User: Which surface of the target does this minibinder cover? The target is a YdhG-like domain-containing protein from the Patescibacteria group.

Target: MNNDLKAKLGDKWLVFNKLHQFILSLSPEMECRLCTVYVRYMLGNNIIAVVYFRGKFVSSCQLDVGFAFKGKPKNHSFINAKYMNYPNINYSIKLKNSNDITKKLTDIIKSMIILNPSKKSYAK

Starting binder: MTHEERVNKVAKKYGLGIHVIDNDDYPIFDVVNEKYDEIAMVHYNKEEKIWIVQDIEKQDTWTAKTLKGILKYVDMVLKEYKEEEEAKQ

In silico complex, binder last:
Amino acid sequence: MNNDLKAKLGDKWLVFNKLHQFILSLSPEMECRLCTVYVRYMLGNNIIAVVYFRGKFVSSCQLDVGFAFKGKPKNHSFINAKYMNYPNINYSIKLKNSNDITKKLTDIIKSMIILNPSKKSYAK
Amino acid sequence: MTHEERVNKVAKKYGLGIHVIDNDDYPIFDVVNEKYDEIAMVHYNKEEKIWIVQDIEKQDTWTAKTLKGILKYVDMVLKEYKEEEEAKQ
Repeated sequence: MNNDLKAKLGDKWLVFNKLHQFILSLSPEMECRLCTVYVRYMLGNNIIAVVYFRGKFVSSCQLDVGFAFKGKPKNHSFINAKYMNYPNINYSIKLKNSNDITKKLTDIIKSMIILNPSKKSYAK
Repeated sequence: MTHEERVNKVAKKYGLGIHVIDNDDYPIFDVVNEKYDEIAMVHYNKEEKIWIVQDIEKQDTWTAKTLKGILKYVDMVLKEYKEEEEAKQ
């Protein structure tokens, strides 16, 4: 899996792998699934993040990354992810290279991401 | 018929299956091929009260207010997928 993905990603591998390891670090129970144009990250039945690496969302960046945030982050690089039409994903950021993944960015993500949702939409 | 059964009926028409992510009364339906590749994703947006289907590879989206309406688009997406797969052979 990782060797095939690394070959497919080419020059995107550095930024993808850095982000991938960060997202996995958010929980030991984090699972992911590789699809044709994105990787989906889940905790149980809860979609936490989606990382687009191919297709029209990445025409001007290396990755387009959506998260399940508790609200709008105080960071102007995040935009509303409604255009993705992806369940549970509400804010996104475009990453141009691995240098965009700073401690400042990962701290913001850690503070805003919903890892244990209240389940009011999911728990009936 | 349940929502799952109705989506599955359309998928089976094209020899495809579904994978269900059950997240309350409105599950997310991934339509998958034999290799478990995601072809389409069907879900309901409770806030906007609309059904959504996405063609995963093309990143194209259609919406409808009813499941009956969205199933028309699901059928269209899956038909196009099968025509393109047959053209590869």

Expert: It covers strands and loops where the target's Val37, Tyr38, Met42, Tyr86 and Pro87 offer nonpolar surface among the positively charged Arg33, Arg40 and Lys56. All structures and binding outcomes here are computed, not measured.

User: Take valine in place of Ile21 and aspartate in place of Asn23. In this binder loop, Ile21 rests against target Met42 and Asn45, while Asn23 grazes Asn45, Ser121 and Tyr122. What is the expected outcome?

Expert: Likely much impaired, with no reliable binding position. Shortening the isoleucine or adding charge could be responsible.

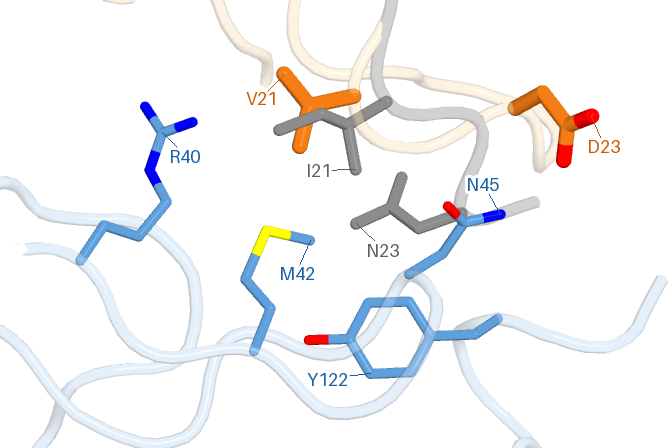
Valine at 21 and aspartate at 23, overlaid on the earlier pose near target Met42 and Asn45, with old side chains gray, new ones orange and target residues blue. Throughout, dashed lines are the polar contacts of just the one model drawn; the discussion ignores those that don't recur across predictions.

User: What does tyrosine in place of Ile56 do, with threonine in place of Gln59? Ile56 meets target Tyr38. Gln59, on a strand, nestles among target Val37, Tyr52 and Gly55 to Phe57, hydrogen-bonding with Lys56.

Expert: Predicted binding becomes far weaker, and the placement is uncertain. Threonine may be too short, or tyrosine too bulky.

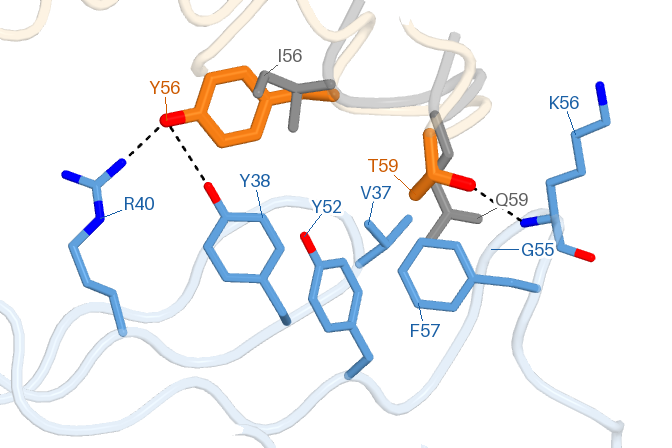
Tyrosine at 56 and threonine at 59 near target Tyr38 and Lys56.

User: Is tyrosine in place of Ile21, with valine in place of Met41, predicted to be better? Met41 reaches from a strand to target Tyr86 and Pro87.

Expert: No, far worse, again without a dependable pose. Two nonpolar contacts change together, so neither can be singled out.

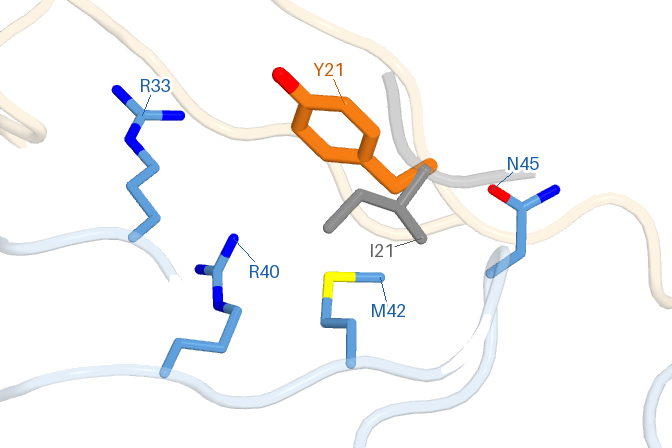
Tyrosine at 21, overlaid on the earlier pose near target Met42 and Asn45.

User: Does alanine in place of Asp22, whose backbone hydrogen-bonds to target Asn45, weaken or strengthen association?

Expert: Neither, in the prediction. The binder loses that bond and Ile21's contact with Asn45, but gains contacts with target Lys120 and Tyr122, perhaps in compensation. The starting design stays.

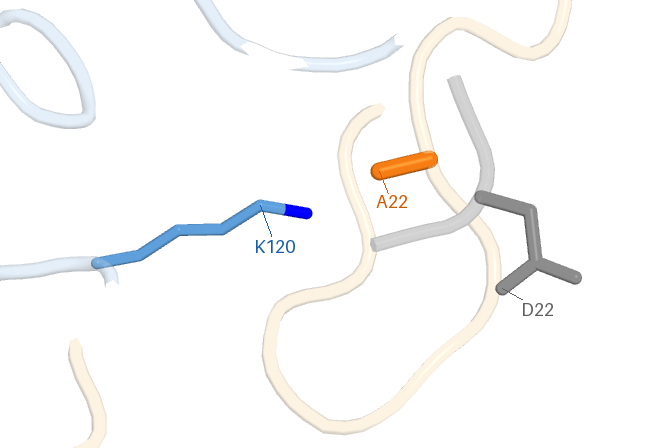
Alanine at 22 near target Lys120.

User: Consider glycine in place of Tyr36 and methionine in place of Gln54. Tyr36, in a loop, leans on target Arg33 and bonds to it through its backbone. Gln54, on a strand, hydrogen-bonds to target Met84's backbone.

Expert: Binding is likely improved, making this the best design so far. Glycine keeps the backbone bond, and methionine lies against target Tyr86. Binder Ile52 and Thr61 gain contacts with target Asn85, though Glu38 loses its salt bridge to target Arg40. A nonpolar side chain plausibly suits Tyr86's ring, but either edit could contribute.

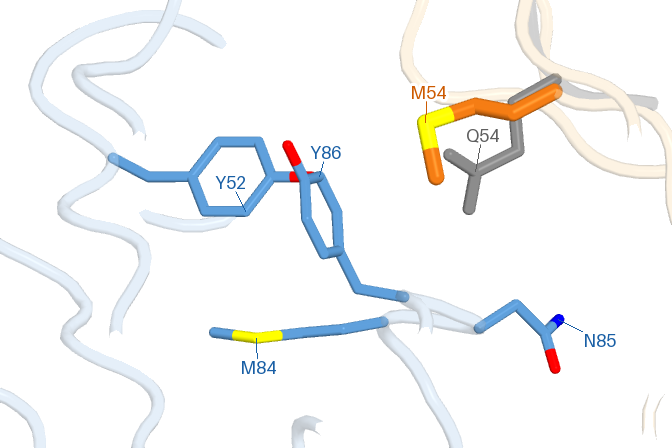
Methionine at 54 near target Met84 and Tyr86.

User: What is the consequence of proline in place of Asp30, a strand residue salt-bridged to target Arg40?

Expert: Predicted binding becomes stronger, so this is now the best design so far, carrying all three edits. Proline makes no lasting target contact, but binder Glu38 regains its bridge to Arg40. The two acids may have been competing for one arginine.

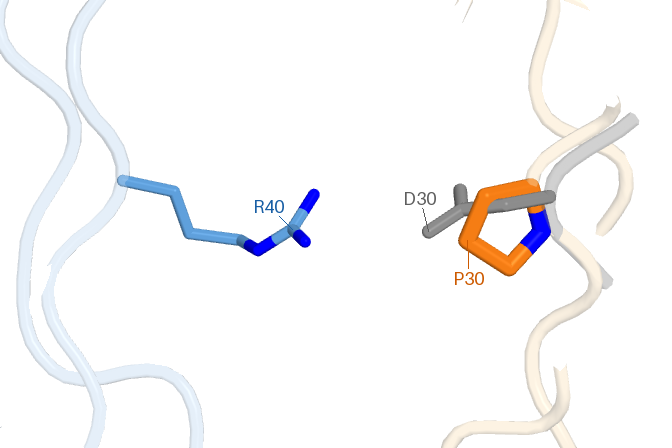
Proline at 30 near target Arg40.

User: Is aspartate in place of His19, with isoleucine in place of Met54, predicted to be better? His19 brushes target Arg33, and Met54 meets target Tyr86.

Expert: No, comparable, so neither is kept. Both contacts persist, suggesting that Tyr86 accepts either nonpolar partner.

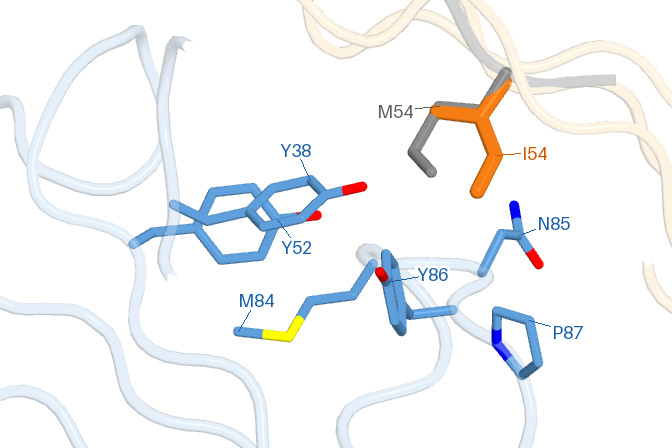
Isoleucine at 54 near target Tyr86.

User: Does arginine in place of Lys58, a loop residue skimming target Lys56, weaken or strengthen association?

Expert: It is predicted to do neither. Arginine keeps the same charge and the same marginal contact.

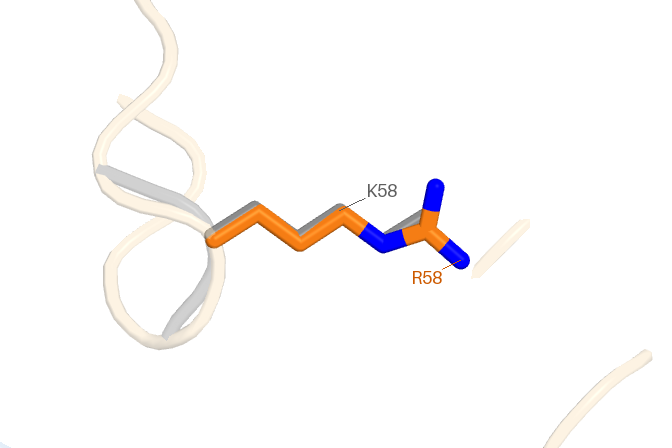
Arginine in place of binder Lys58.

User: What is expected from leucine in place of Ile21 and tyrosine in place of Gln59? Those residues meet target Met42 and Asn45, and the site around target Lys56, respectively.

Expert: Binding is likely much impaired. Leucine holds only Met42. Tyrosine keeps glutamine's neighbors and bonds to target Arg54's backbone, but the Lys56 hydrogen bonds vanish. Either loss could matter.

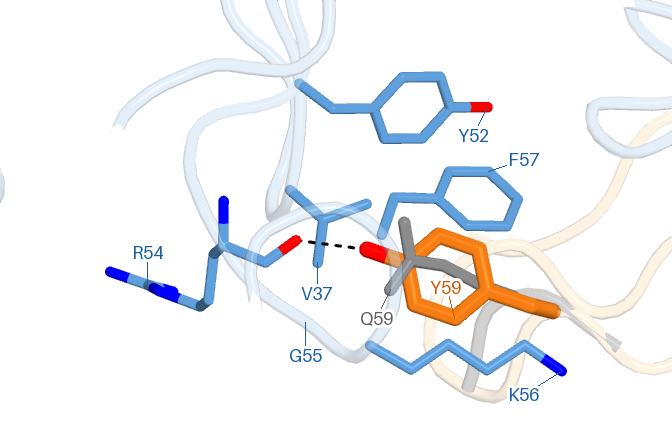
Tyrosine at 59 near target Arg54 and Lys56.

User: What about histidine in place of the peripheral Lys58, with tryptophan in place of Gln59, hydrogen-bonded to target Lys56?

Expert: Modelled binding becomes far weaker. Histidine has no steady partner, while tryptophan touches the same site plus target Arg54, without hydrogen bonds. An aromatic ring probably cannot replace glutamine's amide, though the edits are not separated.

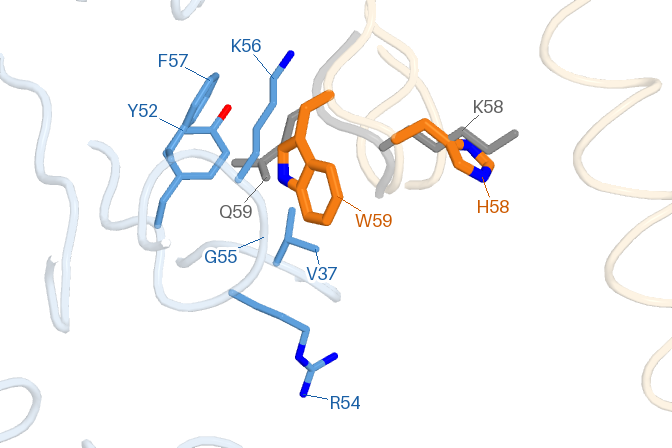
Histidine at 58 and tryptophan at 59 near target Tyr52, Lys56 and Phe57.

User: Is asparagine in place of Asp24, which now grazes target Lys119 from a loop, predicted to be better?

Expert: No, comparable. The faint contact disappears, so that charge apparently contributes little.

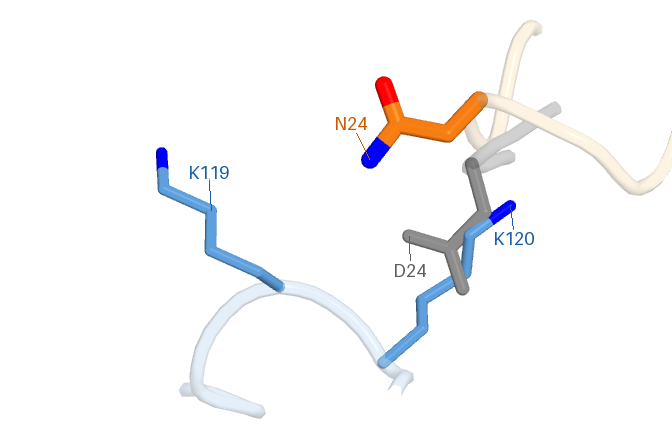
Asparagine at 24 near target Lys119 and Lys120.

User: Does leucine in place of Ile52, on a strand against target Asn85, weaken or strengthen association?

Expert: Neither, as modelled. The similarly sized leucine keeps the contact, and binder Thr61 loses its hydrogen bond to Asn85 at no evident cost.

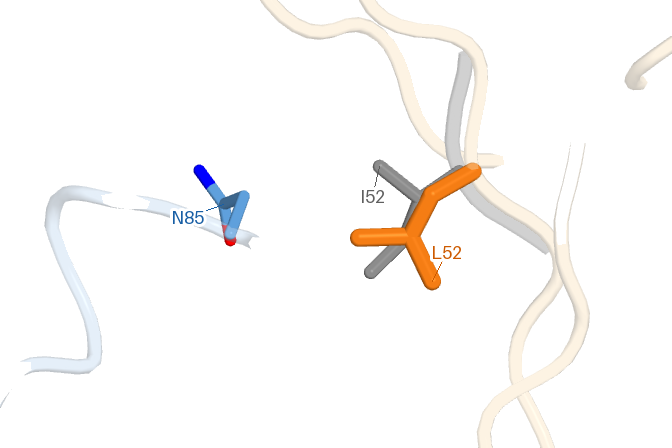
Leucine at 52 near target Asn85.

User: What is expected from asparagine in place of His3, in a helix, and lysine in place of Glu47, in a loop? Neither old residue consistently touches the target.

Expert: Likely comparable binding. The new residues also stay clear, which probably explains it.

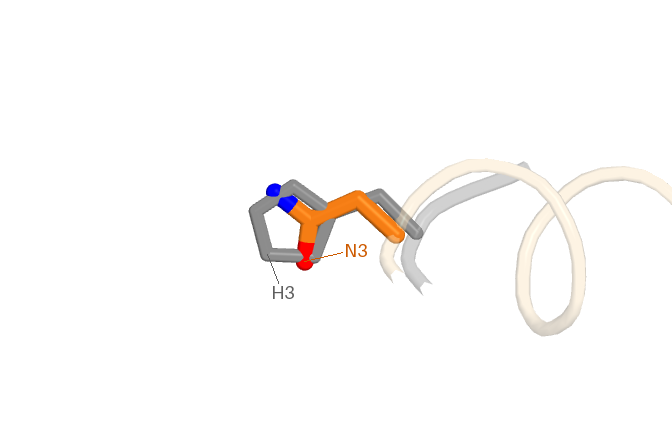
Asparagine in place of binder His3.

User: What does glutamine in place of Ile21 do, with isoleucine in place of Glu57? Ile21 sits against target Met42 and Asn45, while Glu57 skims target Thr36, Val37 and Arg54.

Expert: Predicted binding becomes far weaker. Glutamine only brushes target Arg40, Met42 and Asn45, and the new isoleucine only Val37. A polar group may suit Met42 poorly, although losing an acid near Arg54 could also hurt.

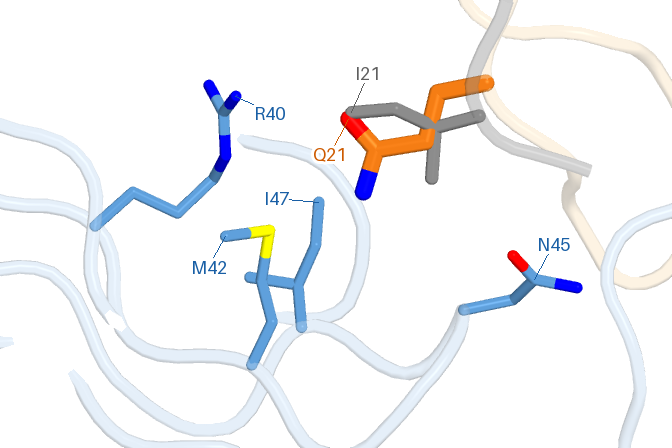
Glutamine at 21 near target Arg40, Met42 and Asn45.

User: Is lysine in place of the noncontacting Glu47, with threonine in place of Ile52 beside target Asn85, predicted to be better?

Expert: No, comparable. Lysine stays clear, threonine hardly reaches Asn85, and binder Gln59 loses some contacts. New bonds from binder Asn23 and Tyr26 to the target's backbone may offset this.

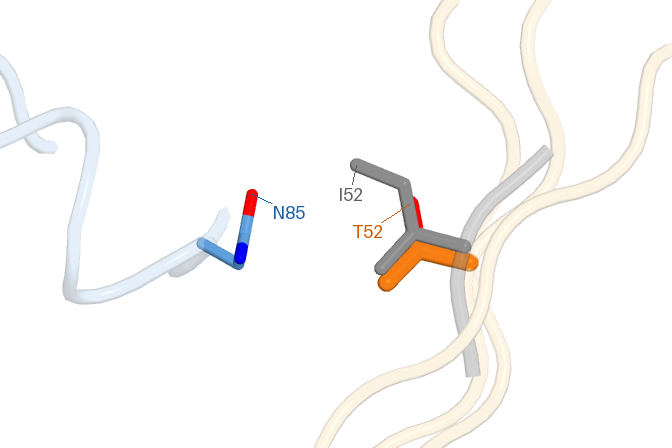
Threonine at 52 near target Asn85.

User: Does tryptophan in place of Ile56, the loop residue against target Tyr38, weaken or strengthen association?

Expert: It is predicted to weaken it greatly. Tryptophan reaches target Val37, Tyr38 and Tyr86, but binder Met54 loses Tyr86, and Glu38 trades its salt bridge with target Arg33 for hydrogen bonds elsewhere. The large ring seems to displace its neighbors.

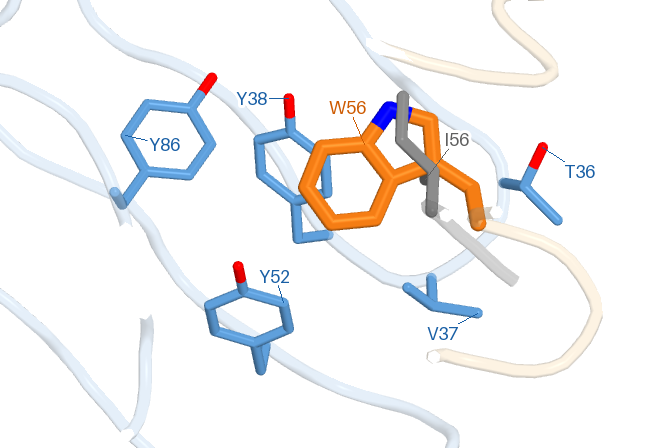
Tryptophan at 56 near target Val37, Tyr38 and Tyr86.

User: And what is expected from tyrosine alone in place of Ile56, beside target Tyr38?

Expert: Binding is likely impaired, though less severely. Tyrosine touches target Cys35 and Tyr38 and hydrogen-bonds to the latter. Those contacts don't explain the decline, but excess bulk would fit both aromatics.

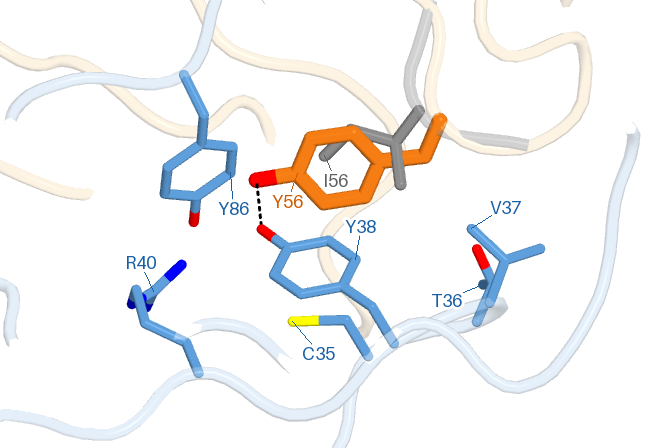
Tyrosine at 56 near target Cys35 and Tyr38.

User: What is the consequence of alanine in place of Gly36, whose backbone bonds to target Arg33?

Expert: Predicted binding is essentially unchanged. The bond survives, presumably because it needs no particular side chain.

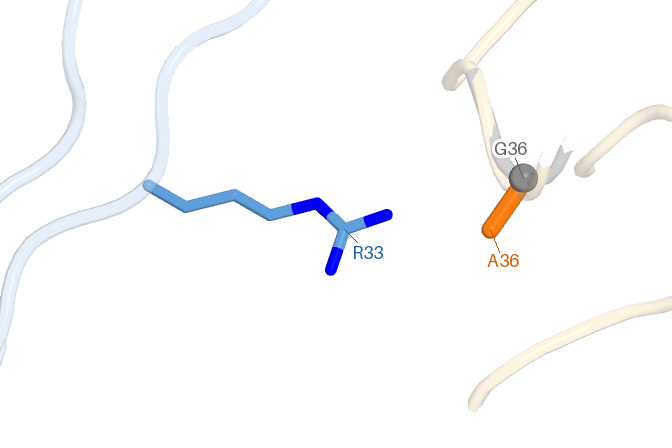
Alanine at 36 near target Arg33.

User: Which design is best overall, and what does this target want?

Expert: The best has proline in place of Asp30, glycine in place of Tyr36 and methionine in place of Gln54. It is predicted to bind far better than the start, with a confidently modelled interface.

Final binder: MTHEERVNKVAKKYGLGIHVIDNDDYPIFPVVNEKGDEIAMVHYNKEEKIWIVMDIEKQDTWTAKTLKGILKYVDMVLKEYKEEEEAKQ

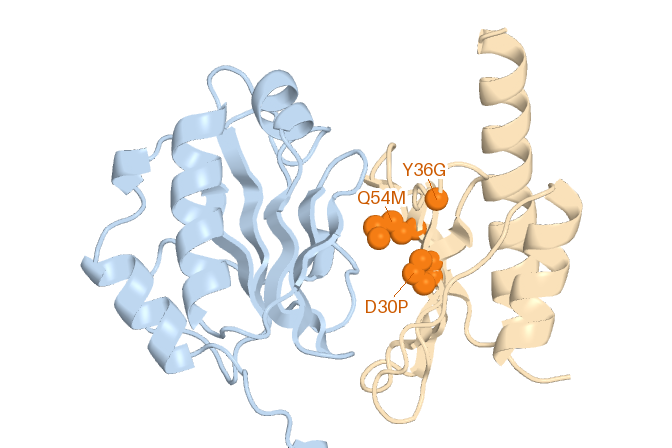
The final complex, target pale blue and binder pale orange, with changed side chains as orange spheres.

The predictions favor moderately sized nonpolar side chains on the binder: Ile21 against target Met42, Ile56 against target Tyr38, and methionine or isoleucine at 54 against target Tyr86, with Met41 alongside. They favor binder Gln59 hydrogen-bonding with target Lys56. Every design replacing Ile21 or Gln59 fares far worse, though each includes a second edit.

Acids meet the target's positive charges: binder Glu38 pairs with Arg33 and Arg40, Glu48 with Lys82, and Asp60 with Lys56. Near Arg40, proline at binder position 30 is favored over a second acid. Glycine or alanine suffices at 36, and 52 is tolerant. The predictions argue against aromatic rings at binder position 56, and probably at 59, even when they touch more of the target.